Substitutions in a nanobody directed at a DUF2623 domain-containing protein

The target was a DUF2623 domain-containing protein from Gammaproteobacteria, with the sequence: MENHFGKGLMAGLQASYADTATHAANFCADYERGFVLGYSHRMFEKTGDRQLSAWEAGILTRRYGLERDWVMDFFKEGNSSTAQRYFMAGYRLES

The starting binder was a nanobody, numbered sequentially along its chain: EVQLVESGGGLVQPGGSLRLSCAASGFTVSSNFMYWVRQAPGKGLEWVSEIYPFTNYTKYPDSVKGRFTISRDNAKNTLYLQMNSLRPEDTAVYYCAKAKGWFSPRDDLYRGQGTLVTVSS

Co-folded model of the target and the binder:
Amino acid sequence: MENHFGKGLMAGLQASYADTATHAANFCADYERGFVLGYSHRMFEKTGDRQLSAWEAGILTRRYGLERDWVMDFFKEGNSSTAQRYFMAGYRLES
Amino acid sequence: EVQLVESGGGLVQPGGSLRLSCAASGFTVSSNFMYWVRQAPGKGLEWVSEIYPFTNYTKYPDSVKGRFTISRDNAKNTLYLQMNSLRPEDTAVYYCAKAKGWFSPRDDLYRGQGTLVTVSS
């Protein structure tokens, strides 16, 4: 079985900017979810800015039409909801 | 509760091999960035391998590249480190480690109690 989520994750981890079109393999929801997670993690690695990275994930989640709560649940950090609040801010801004 | 239990350490001669195991519970190994890190006597923690969630992509620093291989068994929720061509400078306590969250620094990890690897004649 092809691992579209893993492929999306690797693409996101290596991307210099978010690309709203043109994924070489395919555009399935699993690939796009992987990409959002990979891209936001890479942004955190580059910037150290958890809030900006969660905010960008929210923007991409909305732009790609992905299920909001699934992606947001990855950003739980113990009892803190701060990253999830920034995710929602990005998600709502893009709408 | 996150738990990580390392095993497989011991005394080995230079040029030898060891395989370390890490039994994980309280989370799914395949869904997390997982690491092996080590601490030589009197030194800080040094990252020695990383395996990415949802994929088989792995990374290594130059000091161990080609000699160490990280892997996992998703059915057993277990992480492994195969160490070949061991050198005295590989002597350290080895820890299995898990990132605390998606946006947590790589120096802020859950880690086990460690397993000692001694490489000596």

Nothing was measured in a laboratory; every structure and every effect came from a model's prediction of the interface.

The first step, F103->A in the binder's CDR3, was predicted to impair binding. The phenylalanine had rested against target residues S40, F44, R50, S53, A54 and F75, with a backbone hydrogen bond to R50. Alanine only touched F44 and R50, and binder T55 also lost contact with target M10. A salt bridge appeared between binder D108 and target R50, but apparently could not make up for the missing ring. The starting design remained the incumbent.

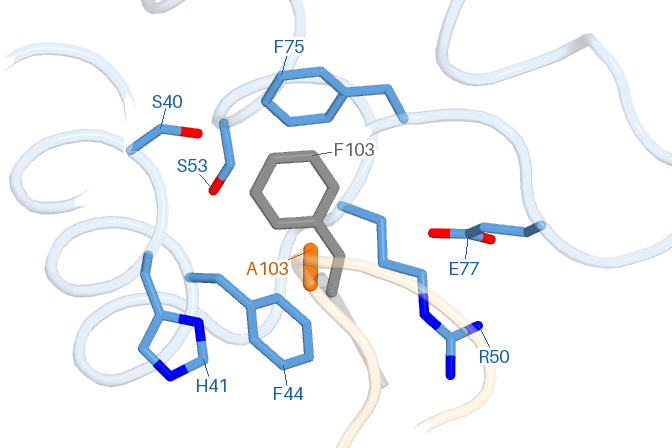
Binder F103->A is shown with the old side chain in gray, the new one in orange, and target residues including S40, F44, R50 and F75 in blue. These views use one predicted model apiece and draw its polar contacts as dashes; the description keeps to bonds found in a majority of the models.

At the neighbouring CDR3 position, W102->N was predicted to impair binding severely. The tryptophan had lain among target L9, L37, H41, F74 and F75, forming one hydrogen bond to the backbone of L37 and another from its own backbone to H41. The asparagine variant could not be placed reliably, so its contacts were unknown. A small amide was presumably a poor replacement for an indole in such hydrophobic surroundings, and W102 was kept.

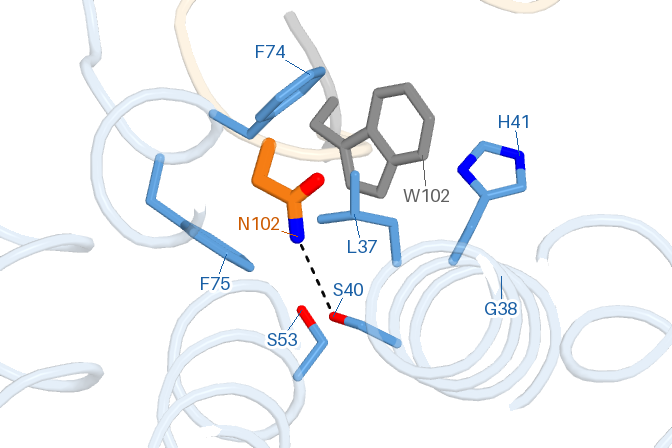
Binder W102->N is shown among target residues including L37, H41, F74 and F75.

A large predicted impairment of binding followed W102->V. Valine is hydrophobic, yet this variant also gave no dependable model of the complex. Nonpolar character alone therefore seemed insufficient: valine lacks both the broad surface that had spanned target L9, L37, F74 and F75 and the ring nitrogen that can donate a hydrogen bond. The incumbent was unchanged.

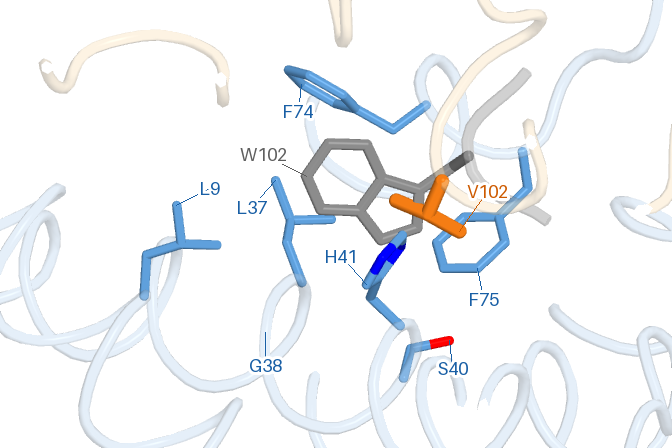
Target residues including L9, L37, H41, F74 and F75 surround binder W102->V.

The next step introduced F103->D, which was predicted to impair binding greatly. The arrangement of the complex became too uncertain to assign contacts. Aspartate removed the ring that had met target F44 and F75 and put in its place a charge that is costly to strip of water, which may explain why it fared worse than alanine despite the nearby positive charge of target R50. The substitution was discarded.

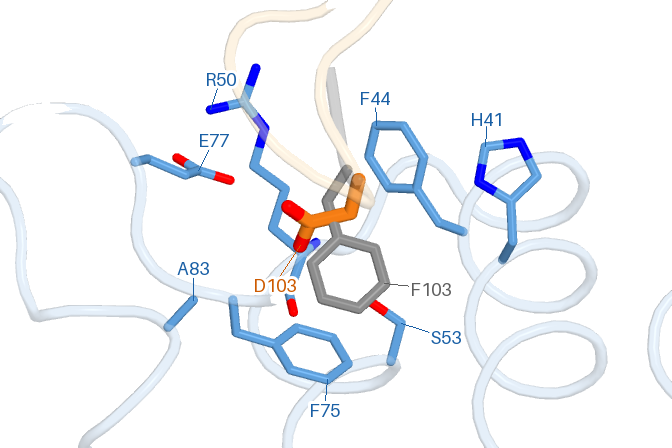
Binder F103->D is drawn beside target residues including F44, R50, F75 and E77.

In CDR2, Y52->H was predicted to impair binding. Histidine touched target L13 just as tyrosine had, and binder F33 gained a contact with the same leucine, so the contacts did not explain the result. The polar imidazole may simply have been a less suitable partner for an aliphatic side chain. The incumbent retained its tyrosine.

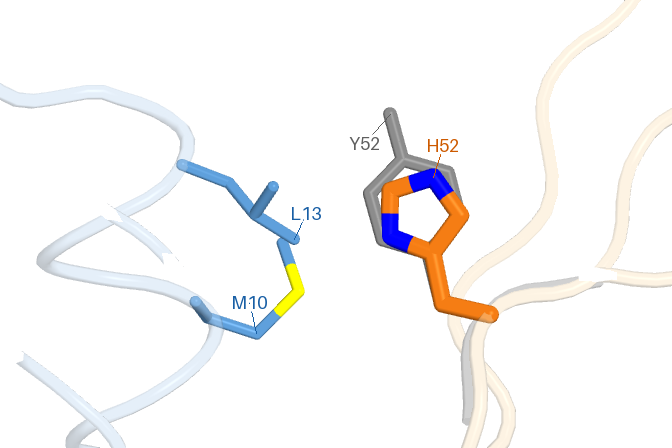
Binder Y52->H is shown with target M10 and L13.

Binding was predicted to be strongly impaired by F33->S in CDR1. The phenylalanine had leaned on target H41, the histidine also engaged by binder W102, whereas the serine variant yielded no trustworthy placement. This was a large effect for so limited a contact, suggesting that the ring helped to enclose H41 or to support the surrounding binder loops. F33 stayed.

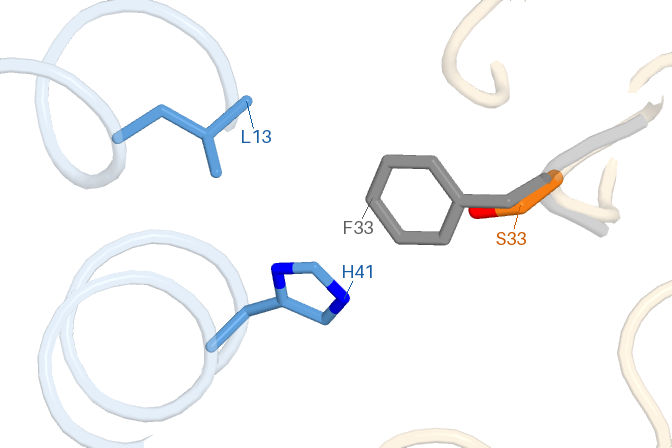
Target L13 and H41 are drawn next to binder F33->S.

The substitution Y52->I was predicted to improve binding. Where the CDR2 tyrosine had contacted target L13, isoleucine lay against target M10, roughly a turn away on the same helix. A compact, wholly nonpolar side chain plausibly suited this methionine and leucine surface better than either tyrosine or histidine, both of which carry polar groups on flat rings. The I52 variant became the incumbent.

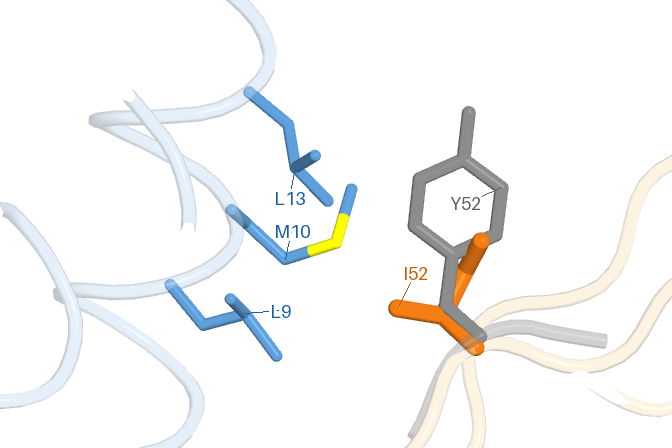
Binder Y52->I is shown alongside target L9, M10 and L13.

On this new background, F54->N in CDR2 was predicted to impair binding. Asparagine preserved the backbone hydrogen bond to target N3 and the contact with target F5, but no longer reached target L9 or F74. The phenylalanine ring thus appeared to matter as a hydrophobic bridge between separate helices of the target, a role that a short amide could not fill. F54 was retained.

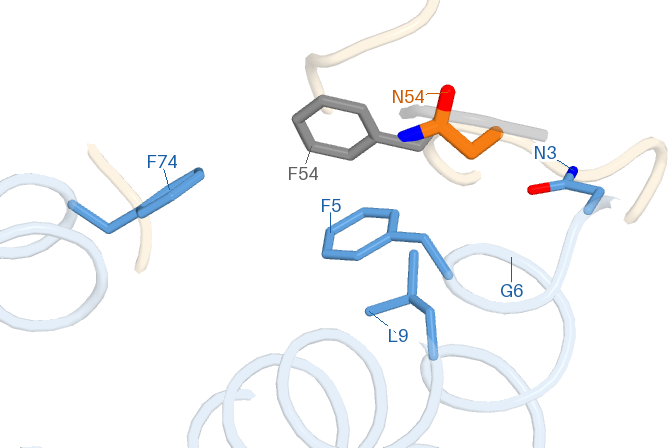
Binder F54->N is drawn with target N3, F5, G6, L9 and F74.

One position further along, T55->F was predicted to impair binding severely. Both threonine and phenylalanine contacted target G6 and M10, so the identity of the partners offered no explanation. Because glycine lets a neighbour approach a helix closely, one possibility was that the site had room for threonine but accepted a bulky ring only with strain. The substitution was not carried forward.

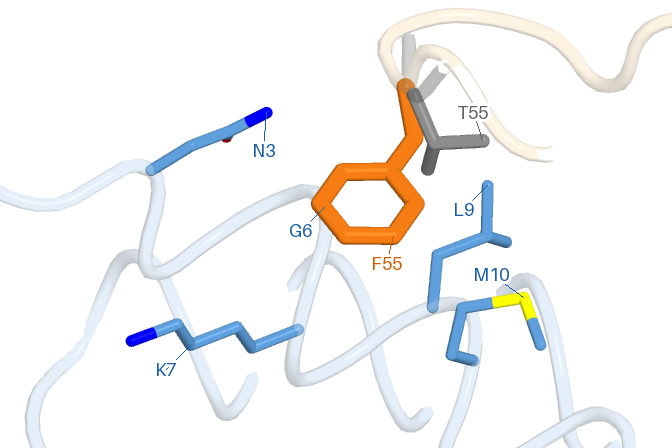
Binder T55->F is shown near target N3, G6, K7, L9 and M10.

Back in CDR3, the prediction for F103->T was impaired binding. In the incumbent, the ring touched target S40, H41, F44, R50, S53, A54 and F75. Threonine kept the F44 contact and the backbone hydrogen bond to R50, and added a hydrogen bond to E77 in a target loop. As with alanine, a new polar interaction seemed too little to repay the loss of extensive packing, and the incumbent stood.

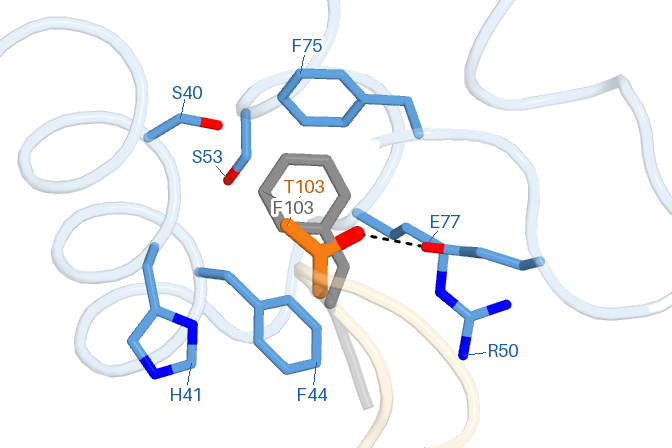
Target residues including F44, R50, F75 and E77 are drawn around binder F103->T.

The CDR1 substitution F33->M was predicted to impair binding. Methionine maintained the contact with target H41, and the penalty was smaller than that seen earlier with serine. Hydrophobic bulk may therefore have supplied part of what the position needed, while a rigid aromatic ring fitted the histidine better than a flexible chain. Phenylalanine remained in place.

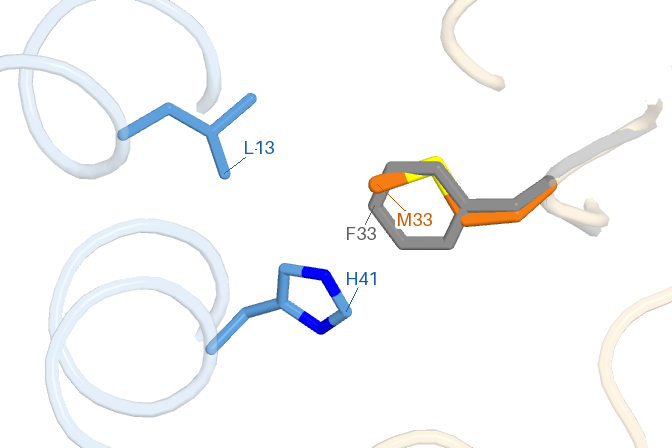
Binder F33->M is shown with target L13 and H41.

With F103->R, binding was predicted to be greatly impaired. No reliable bound arrangement emerged to compare with that of the phenylalanine. Although arginine is large, it would have brought a positive charge close to target R50 and into the space between target F44 and F75. Together with the aspartate result, this suggested that the site tolerated neither sign of charge, and the incumbent was kept.

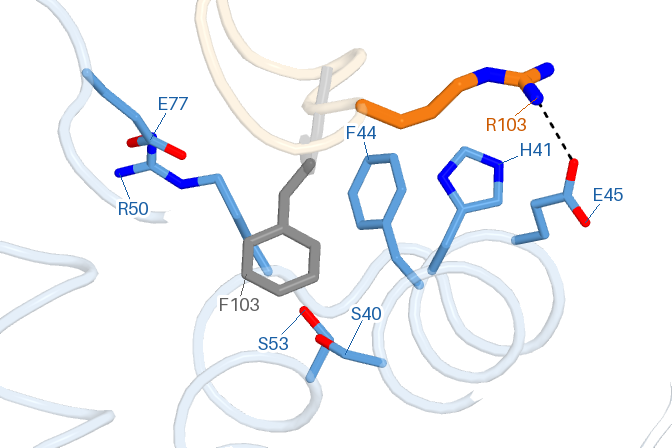
Binder F103->R is drawn among target residues including F44, E45, R50 and E77.

Further along CDR3, P105->L was predicted to improve binding. Proline had touched only target F44, whereas leucine kept that contact and extended to target E45. Binder W102 also gained a hydrogen bond to target S40. The longer side chain probably covered more of the helix, and releasing proline's backbone constraint may have let the loop settle, although these contributions could not be separated. The design carrying I52 and L105 became the incumbent.

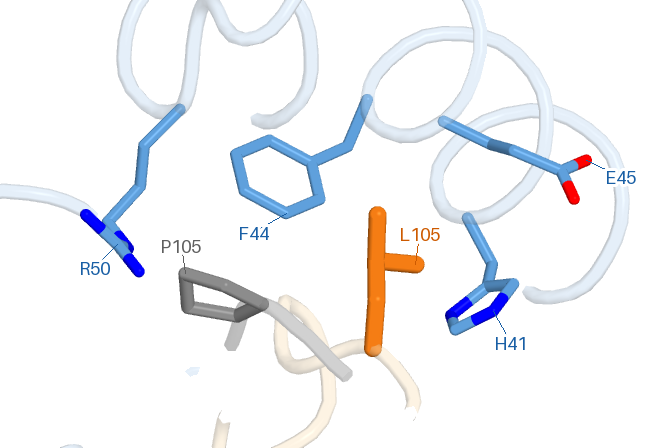
Binder P105->L is shown beside target H41, F44, E45 and R50.

The following step, F54->H in CDR2, was predicted to impair binding. Like asparagine, histidine held on to target F5 and the backbone hydrogen bond to target N3 while giving up target L9 and F74. Binder I52 picked up a contact with target L9, but this did not offset the change. A smaller, more polar ring seemed inadequate for this hydrophobic patch, so F54 stayed.

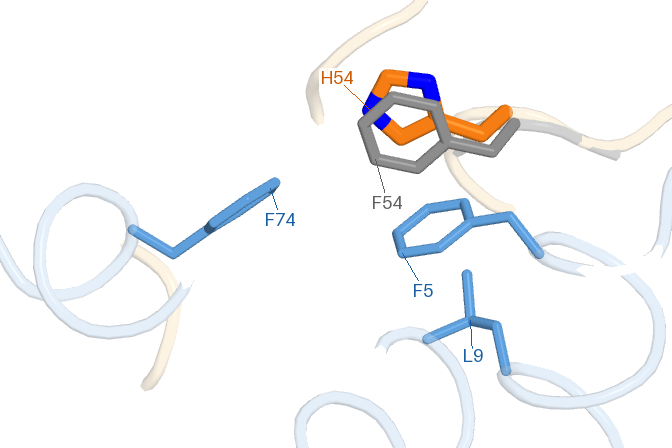
Target F5, L9 and F74 are drawn with binder F54->H.

For F103->V, the predicted impairment of binding was large. Valine still touched target F44, R50 and F75, but lost the incumbent's contacts with target S40, S53, A54 and A83 and the backbone hydrogen bond to R50. In addition, binder W102 lost its hydrogen bond to target S40, and binder L105 parted from target F44 and E45. This wider disturbance of CDR3 might explain why valine cost more than alanine or the similarly shaped threonine, though those had been tested on earlier incumbents. The substitution was rejected.

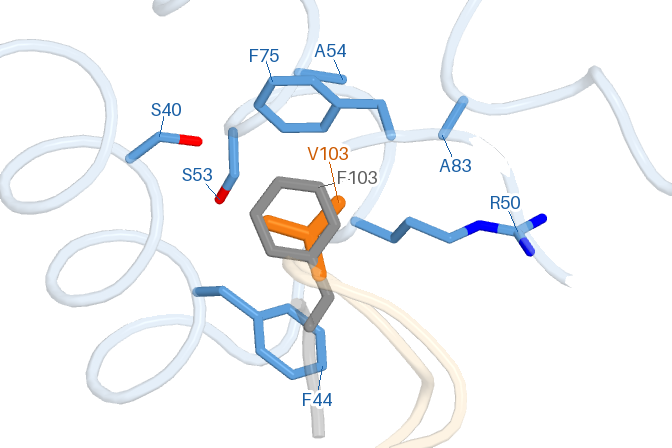
Binder F103->V is shown with target S40, F44, R50, S53, A54, F75 and A83.

The substitution L105->V was predicted to impair binding. Valine contacted target F44 but fell short of E45, and the hydrogen bond between binder W102 and target S40 disappeared. This reproduced the pattern seen with proline, implying that leucine's advantage lay in its reach or shape and not merely in the removal of proline. L105 was kept.

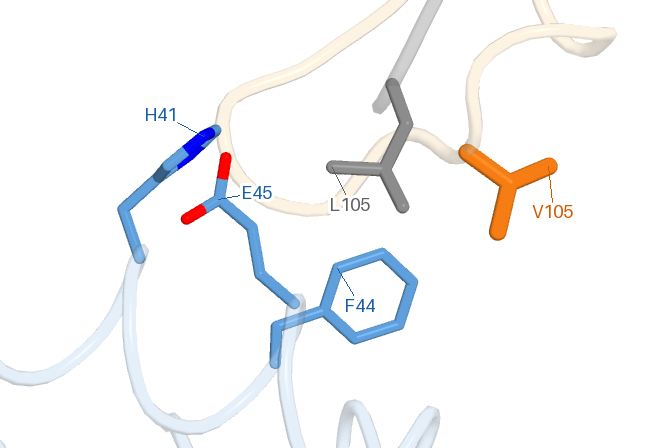
Binder L105->V is drawn next to target H41, F44 and E45.

In CDR1, F33->Y was predicted to impair binding. Tyrosine rested on target H41 as phenylalanine had, and binder I52 gained a contact with target L13, so no lost interaction accounted for the outcome. The added hydroxyl may have been crowded or left without a hydrogen-bonding partner. The incumbent did not change.

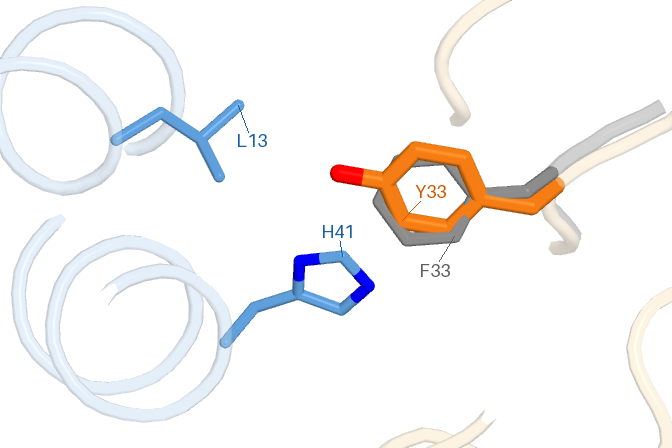
Binder F33->Y is shown alongside target L13 and H41.

The best design overall carried Y52->I and P105->L, which together were predicted to improve binding greatly over the start. Its interface was modelled with confidence, and its sequence was: EVQLVESGGGLVQPGGSLRLSCAASGFTVSSNFMYWVRQAPGKGLEWVSEIIPFTNYTKYPDSVKGRFTISRDNAKNTLYLQMNSLRPEDTAVYYCAKAKGWFSLRDDLYRGQGTLVTVSS

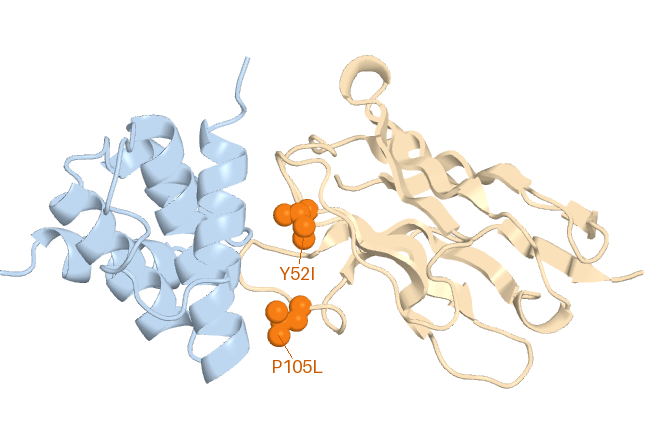
The whole final complex is shown with the target in pale blue, the binder in pale orange and the side chains that differ from the start as orange spheres.

Taken together, the predictions favored a binder that met the target's helices with closely fitted hydrophobic side chains. Binder W102 and F103 formed the core of the interface. The tryptophan combined packing against target L9, L37, H41, F74 and F75 with hydrogen bonds to L37, S40 and H41, while the phenylalanine filled the adjoining site around target F44, R50 and F75. Phenylalanine was also preferred at binder position 33, against target H41, and at binder position 54, across target F5, L9 and F74.

Around these rings, the predictions favored aliphatic or small side chains of suitable length: isoleucine at binder position 52 against target M10, leucine at binder position 105 to reach target F44 and E45, and threonine over phenylalanine at binder position 55, opposite target G6. Binder Y57 also lay against target M10 but was never varied. The changes to avoid were smaller residues at binder positions 102 and 103, a charge of either sign at 103, more polar replacements at 33, 52 and 54, a flexible chain at 33, and a bulky ring at 55. In these models, an added salt bridge or hydrogen bond did not compensate for giving up a well-packed aromatic side chain.